Variants of a minibinder against a Suessiales histone methyltransferase

The target was histone-lysine N-methyltransferase, H3 lysine-79 specific, from Suessiales.

Target sequence: MASAEKPSSEAEHGTEPDDEDPVFATVFPPSSKLDAYGMAFDDMAVFENAGHSREHIGMLATYGFVNFRGMRTLLTGIAARLRPRRGGEGEKEQQLPLAQALSGARFLDLGSGDGRAVIGAAVLVPTLAEAAGVELSVSRNDLALRNRARLPEHLRAVVRFEQCDIMHVEPARIGATEIVWLANLRFPDETVEAINTWLEENCAVEVDAVIATLRECHFSRPHTQWTEQVSMSWNPAGWPVFCYHLPARNPSTA

Starting binder sequence: MTNEKIRAALREGKLPFDYFEKLVPHWPDDPDDWSAFEKALADLGLDEETKDLIREAVRKANEARQ

Folding the sequences together gives this model.
């Protein structure tokens, strides 16, 4: 006699099928880690021309990434704060699907590497207005563009990659971005400080912003903060991501 | 990672990050003084064919930077 199986809820929460989207797996098969593993010798000049010391280039070229499960966790936590459920009294706290909750938002990865976080965001939230990455390395950005080319057209249409220094992104673009990902764990301290100062000056102008980062930030602007435990390539069980919600300075009325 | 896989990456103009990170601080900017670079290179445990490919890639990168 076959016994009643447990509800699959626990298995579904931890099963590989829910954490390994078929589109994402096609773009980033297990071997794709080797593709991102190398750094081109020509990138030395690119980093030096951007003003980075030889000593810092190795730190700035850190290898590691948020995996797909981690992106789901991170965006779920961000959605809860950026787009909270109305009617919080008495109603069940049912999270909308990410595609509804974050519809029309802009996502920006500062230091996007092979594009894994950007493409993960687009797959999880195909209704984003934009999923973009900026990456100083020419060779890594070229890999991101090749990975983008493997996406079905409707996802490819919202995904953008630009070869660009983080601090040269147009201020108006940062001010209009709701979700900023900055994987800065191994950045030099002075680089972390410079980027944080620049983000604080330019983010959350017309829209609220969430800045999610691997190093703690000290923002003087009004904000709330929390931590998400996010699955990473170097720690699948979870790694702390520091999240900061900054209200818009000049909320748009359009 | 095997020497053969590293050489394959080098033929594409790339060096695996773990090795790149260890060499960058000792980069031979002076064409007449490679002593710090050679010491760092020796410490990577690579065969001579692989090290020769790295030396050639560094020479080419230095020429392109001038």

All structures and effects on binding were computed predictions, not measurements.

In the first trial, binder mutation Leu15Glu was checked in silico and looked like a downgrade. Neither this variant nor the starting design, which remained the baseline, could be placed reliably on the target, so contacts could not explain the cost of putting a charge at this hydrophobic strand position.

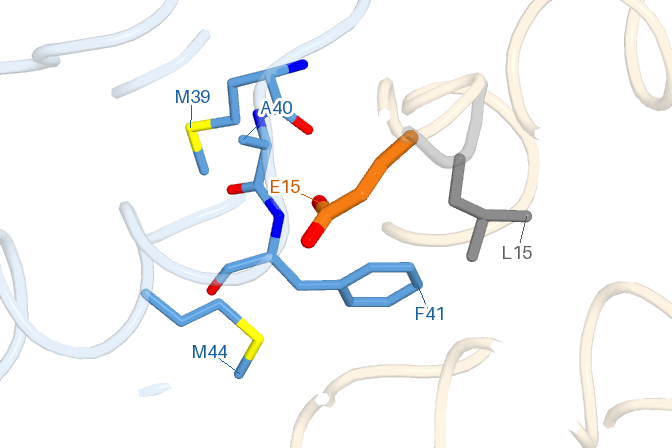
Leu15Glu is shown with the old side chain in gray, the new one in orange, and target Met39, Ala40, Phe41 and Met44 in blue. Each close-up shows one of several predicted models, with close polar atoms joined by dashes; the text counts only contacts that most of the models share.

The Leu15Tyr+Pro16Ala+Arg65Leu variant was predicted to bind worse. It enlarged one strand residue, removed the neighboring proline's backbone constraint and took a charge from helix 4. Its placement remained uncertain, and no single mutation could be blamed.

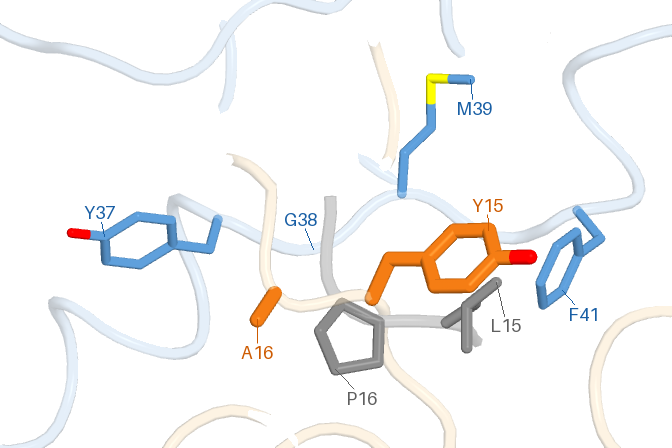
Leu15Tyr and Pro16Ala are shown with target Tyr37, Gly38, Met39 and Phe41.

Following Phe20Met, predicted affinity stayed about level with the baseline. Exchanging an aromatic ring in helix 2 for a flexible hydrophobic chain left the binding mode unresolved, and the mutation was not kept.

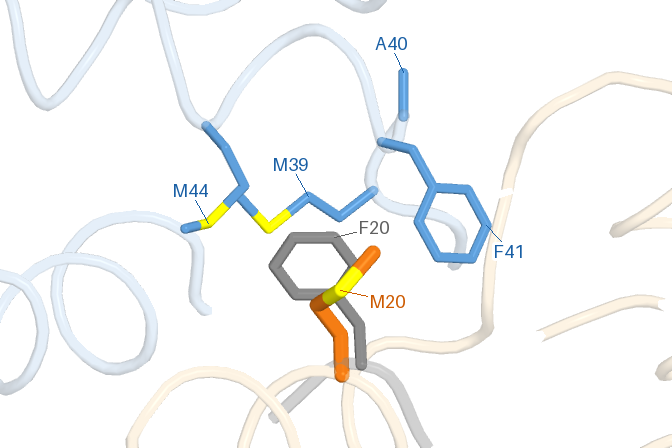
Phe20Met is shown with target Met39, Ala40, Phe41 and Met44.

Checked in silico, Asp18Trp+Glu21Tyr+Val24Glu looked like a downgrade. Two acidic residues in helix 2 became aromatic and a valine became acidic, with no dependable contacts to account for the result.

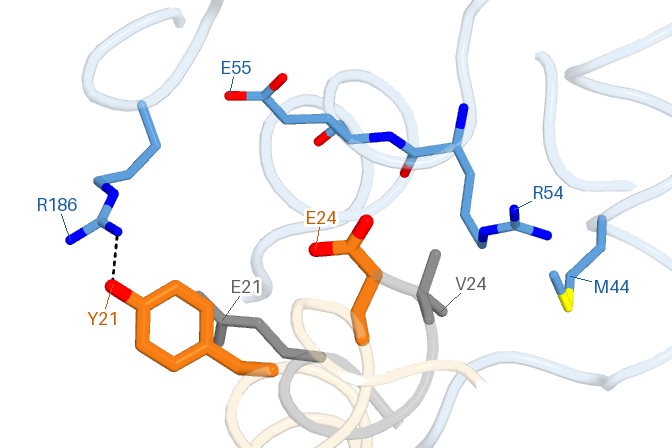
Val24Glu and Glu21Tyr are shown with target Met44, Arg54, Glu55 and Arg186.

The Gly13Ile+Asp18Ile variant was modelled as a weaker binder. Branched isoleucine may have restricted a loop conformation open to glycine, but the complex was unresolved and the helix 2 mutation could equally have been responsible.

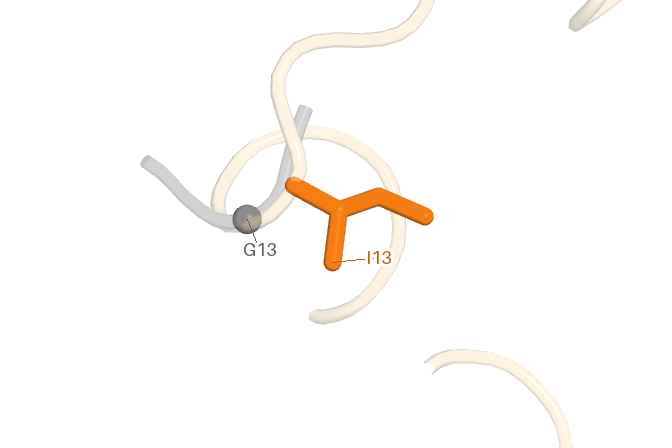
Gly13Ile is shown with the old binder laid onto the new pose and no target residue near enough to draw.

After Leu10Ser+Gly13Ala+Lys14His, computed affinity decreased. The mutations made a helix 1 position polar, added a methyl group in the loop and replaced a strand lysine. Again, no trustworthy interface was available to interpret.

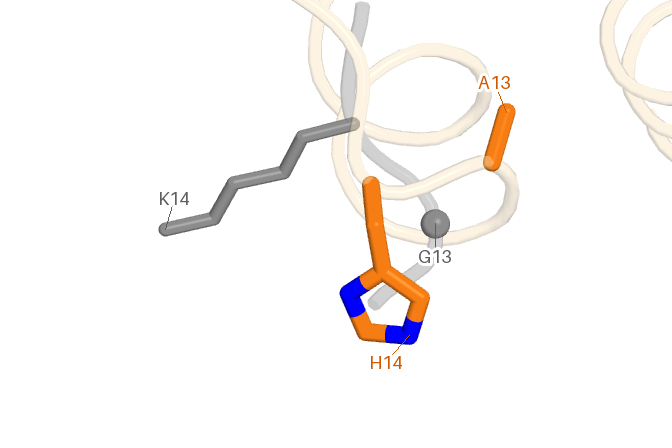
Lys14His and Gly13Ala are shown with the old binder laid onto the new pose and no target residue within drawing range.

Lys14Gly+Phe17Leu+Ala57Leu, which altered the strand and helices 2 and 4, looked like a downgrade in silico. The binder still lacked a well-defined position, leaving the cause open, and the starting design remained the baseline.

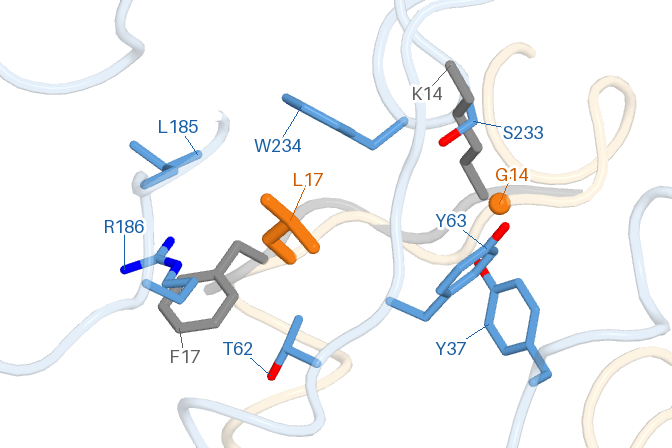
Phe17Leu and Lys14Gly are shown, old binder laid onto the new pose, with target residues including Tyr37, Thr62, Tyr63 and Arg186.

The Glu21Gln variant was predicted to bind about as well as the baseline and was not kept. It removed a helix 2 charge while preserving side-chain size. Since neither design docked convincingly, this said little about the value of that charge in a formed interface.

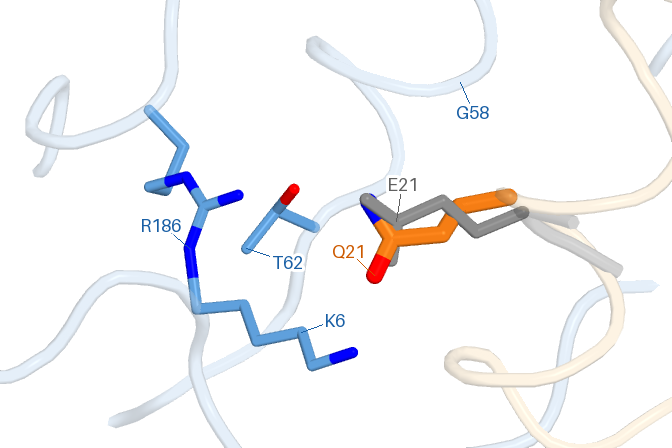
Glu21Gln is shown with target Lys6, Gly58, Thr62 and Arg186.

Following Phe17Gly, predicted affinity increased, and the variant became the baseline. The binder now took a well-defined position, with the backbone of its Gly17, in helix 2, hydrogen-bonded to the backbone of target Tyr37. Such a bond requires the main chains to approach closely, which the phenylalanine ring had plausibly hindered.

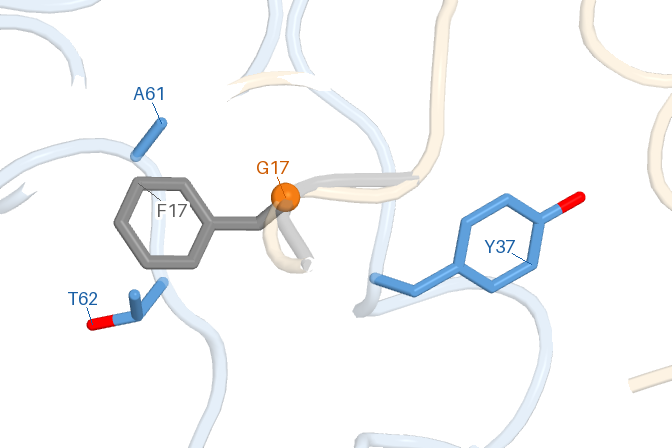
Phe17Gly is shown, old binder laid onto the new pose, with target Tyr37, Ala61 and Thr62.

Checked in silico, Leu10Met+Asp29Glu+Arg65Met looked like a severe downgrade, and the binder's placement became uncertain again. In the baseline, binder Leu10 rested against target Phe41, while binder Asp29, in a loop, and Arg65 formed salt bridges with target Arg54 and Glu48, respectively. Methionine could not sustain the Glu48 bridge, although it removed a positive charge near target Arg54. The longer glutamate and the reshaped side chain at position 10 may also have fitted poorly, but these effects were not separated.

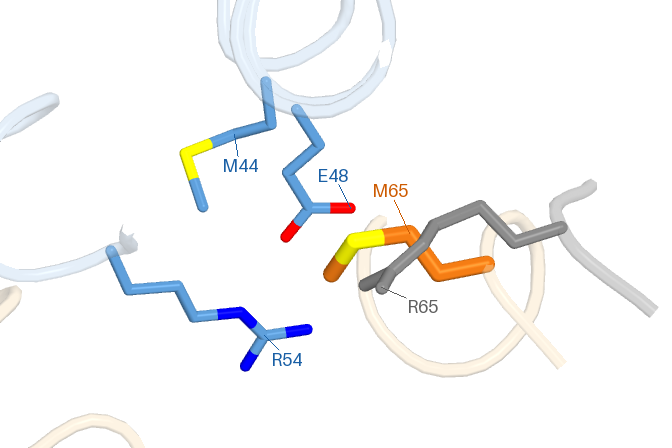
Arg65Met is shown with target Met44, Glu48 and Arg54.

The Met1Trp+Lys14Tyr+Ala61Leu variant was predicted to bind worse. The binder's first residue shifted from target Tyr37 to Leu34. Tyrosine at binder position 14 kept contact with target Met39 and Ala40, exchanged Gly38 for Ser139, and removed a like charge near Arg146. In helix 4, Leu61 lay against target Phe41 and Met44, where alanine had only grazed Phe41. These apparently favorable changes did not explain the decline.

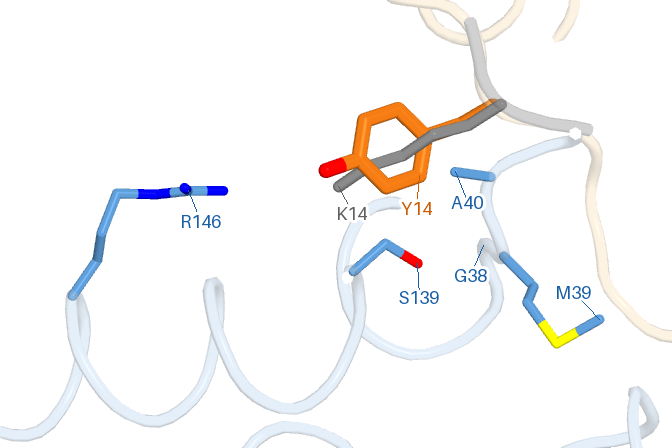
Lys14Tyr is shown with target Gly38, Met39, Ala40, Ser139 and Arg146.

With Lys5Glu+Phe20Met+Ala64Arg, computed affinity increased, and all three mutations entered the baseline. Binder Arg64, in helix 4, formed a salt bridge with target Asp42, whereas alanine had made no lasting contact. Position 5, in helix 1, touched target Leu34 with either charge. Binder Met20 kept the phenylalanine's contacts with target Phe41 and Ala61 but lost those with Met39 and Met44. The new charge pair was the likeliest source of the gain, although it was not tested alone.

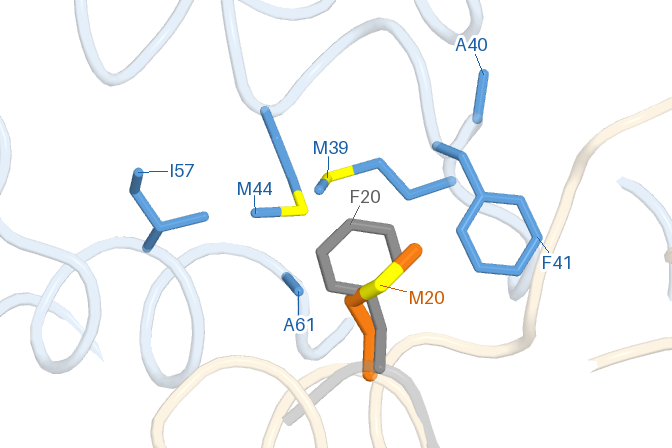
Phe20Met is shown with target Met39, Ala40, Phe41, Met44, Ile57 and Ala61.

Asp18Ile+Arg64Ala was checked in silico and looked like a downgrade. Binder position 18 only brushed target Thr62 before and after, while the return to alanine at position 64 removed the bridge to target Asp42. This supported a role for the arginine without excluding a cost from Ile18.

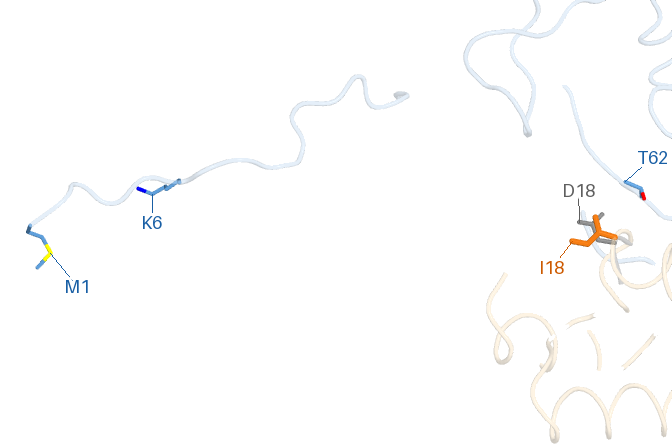
Asp18Ile is shown with target Met1, Lys6 and Thr62.

The Glu5Gln+Ala9Met variant was predicted to bind better and became the baseline. In helix 1, Gln5 stayed against target Leu34, and Met9 reached target Gly38, where alanine had found no steady partner. Binder Lys14 meanwhile lost its contact with that glycine. Glycine leaves backbone exposed, which a long, flexible methionine may have covered well, though neutralizing position 5 could also have helped.

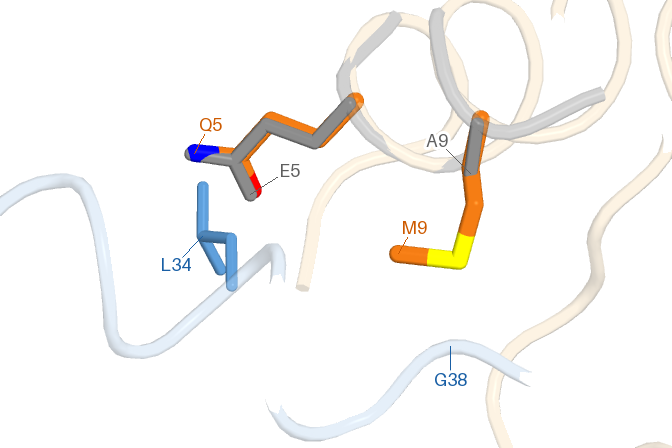
Glu5Gln and Ala9Met are shown with target Leu34 and Gly38.

Following Leu10Ser+Gly17Leu+Arg64Tyr, predicted affinity fell sharply. Small, polar Ser10 lost the hydrophobic contact with target Phe41, and uncharged Tyr64 lost the bridge to target Asp42. Binder Leu17 retained the backbone bond to target Tyr37 and added contacts with Met39 and Ala61, so a side chain here did not necessarily prevent docking. Elsewhere, binder Met20 moved from target Ala61 to Met39, binder Ile54 met target Phe41, and binder Glu21 parted from target Met59 and Thr62. This suggested that leucine had nudged helix 2, but its share of the loss was unknown.

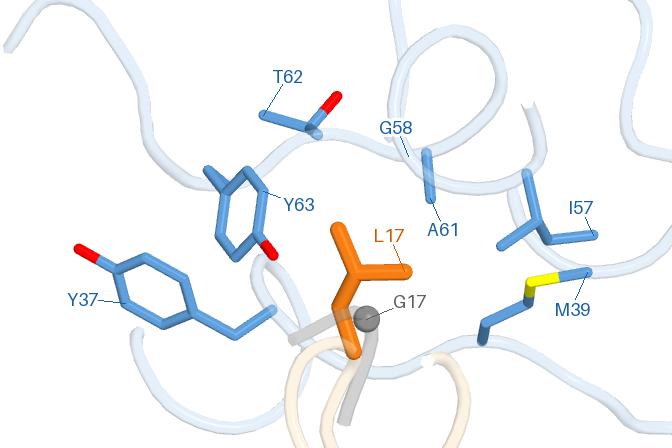
Gly17Leu is shown with target residues including Tyr37, Met39, Ala61 and Thr62.

Checked in silico, Glu21Val looked like a downgrade. Binder Glu21 had lain along target Gly58, Met59 and Thr62 and formed a salt bridge with Arg186. The shorter, neutral valine kept only the Gly58 and Thr62 contacts, suggesting that charge, reach or both mattered. Glutamine had been tolerated here, but in a binder without a settled interface.

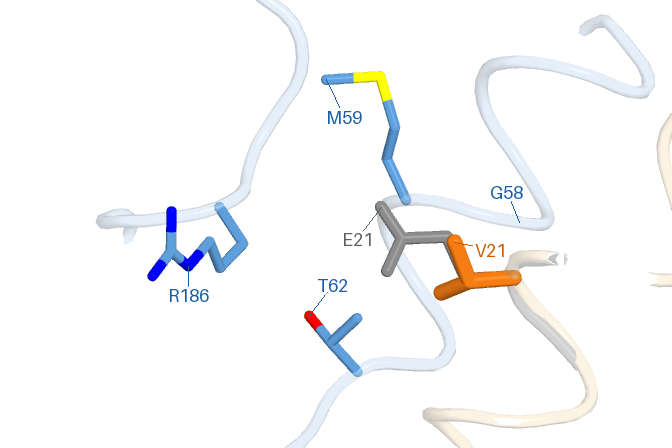
Glu21Val is shown with target Gly58, Met59, Thr62 and Arg186.

The best design overall carried Lys5Gln+Ala9Met+Phe17Gly+Phe20Met+Ala64Arg relative to the start. It was predicted to bind far better, with a confidently modelled interface.

Final binder sequence: MTNEQIRAMLREGKLPGDYMEKLVPHWPDDPDDWSAFEKALADLGLDEETKDLIREAVRKANERRQ

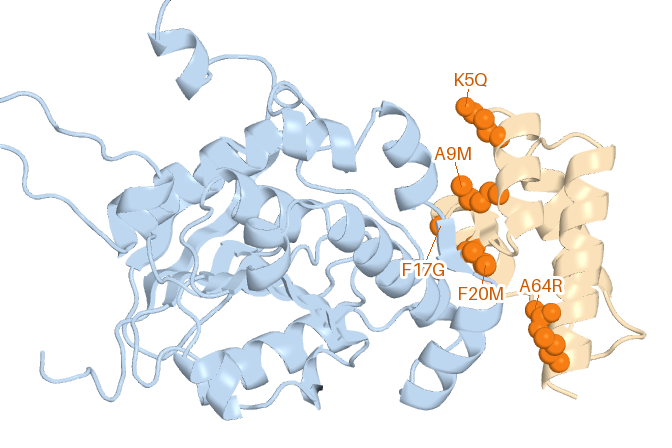
The final complex is shown with the target in pale blue, the binder in pale orange and the side chains that differ from the start as orange spheres.

Taken together, the predictions favored a binder that paired its backbone with the target's: binder Gly13, Leu15 and Gly17 were hydrogen-bonded to target Phe41, Met39 and Tyr37, respectively. Glycine at position 17 had the clearest support, being the only mutation to help on its own. Hydrophobic side chains suited the surface around target Phe41, which was contacted by binder Leu10, Leu15, Met20, Trp27 and Ala57. Binder Val24 and Trp27 extended this patch over target Met44, while binder Met1 and Gln5 covered target Leu34 and binder Met9 covered target Gly38.

Around that core, the predictions favored complementary charges: acidic binder Glu21 and Asp29 opposite target Arg186 and Arg54, and basic binder Arg64 and Arg65 opposite target Asp42 and Glu48. Single mutations argued against phenylalanine at binder position 17, valine at 21 and, without a reliable structure, glutamate at 15. Combined mutations argued more tentatively against replacing binder Leu10, Gly13, Lys14, Asp18 or either bridging arginine, and showed that bulkier side chains with added contacts did not ensure stronger predicted binding.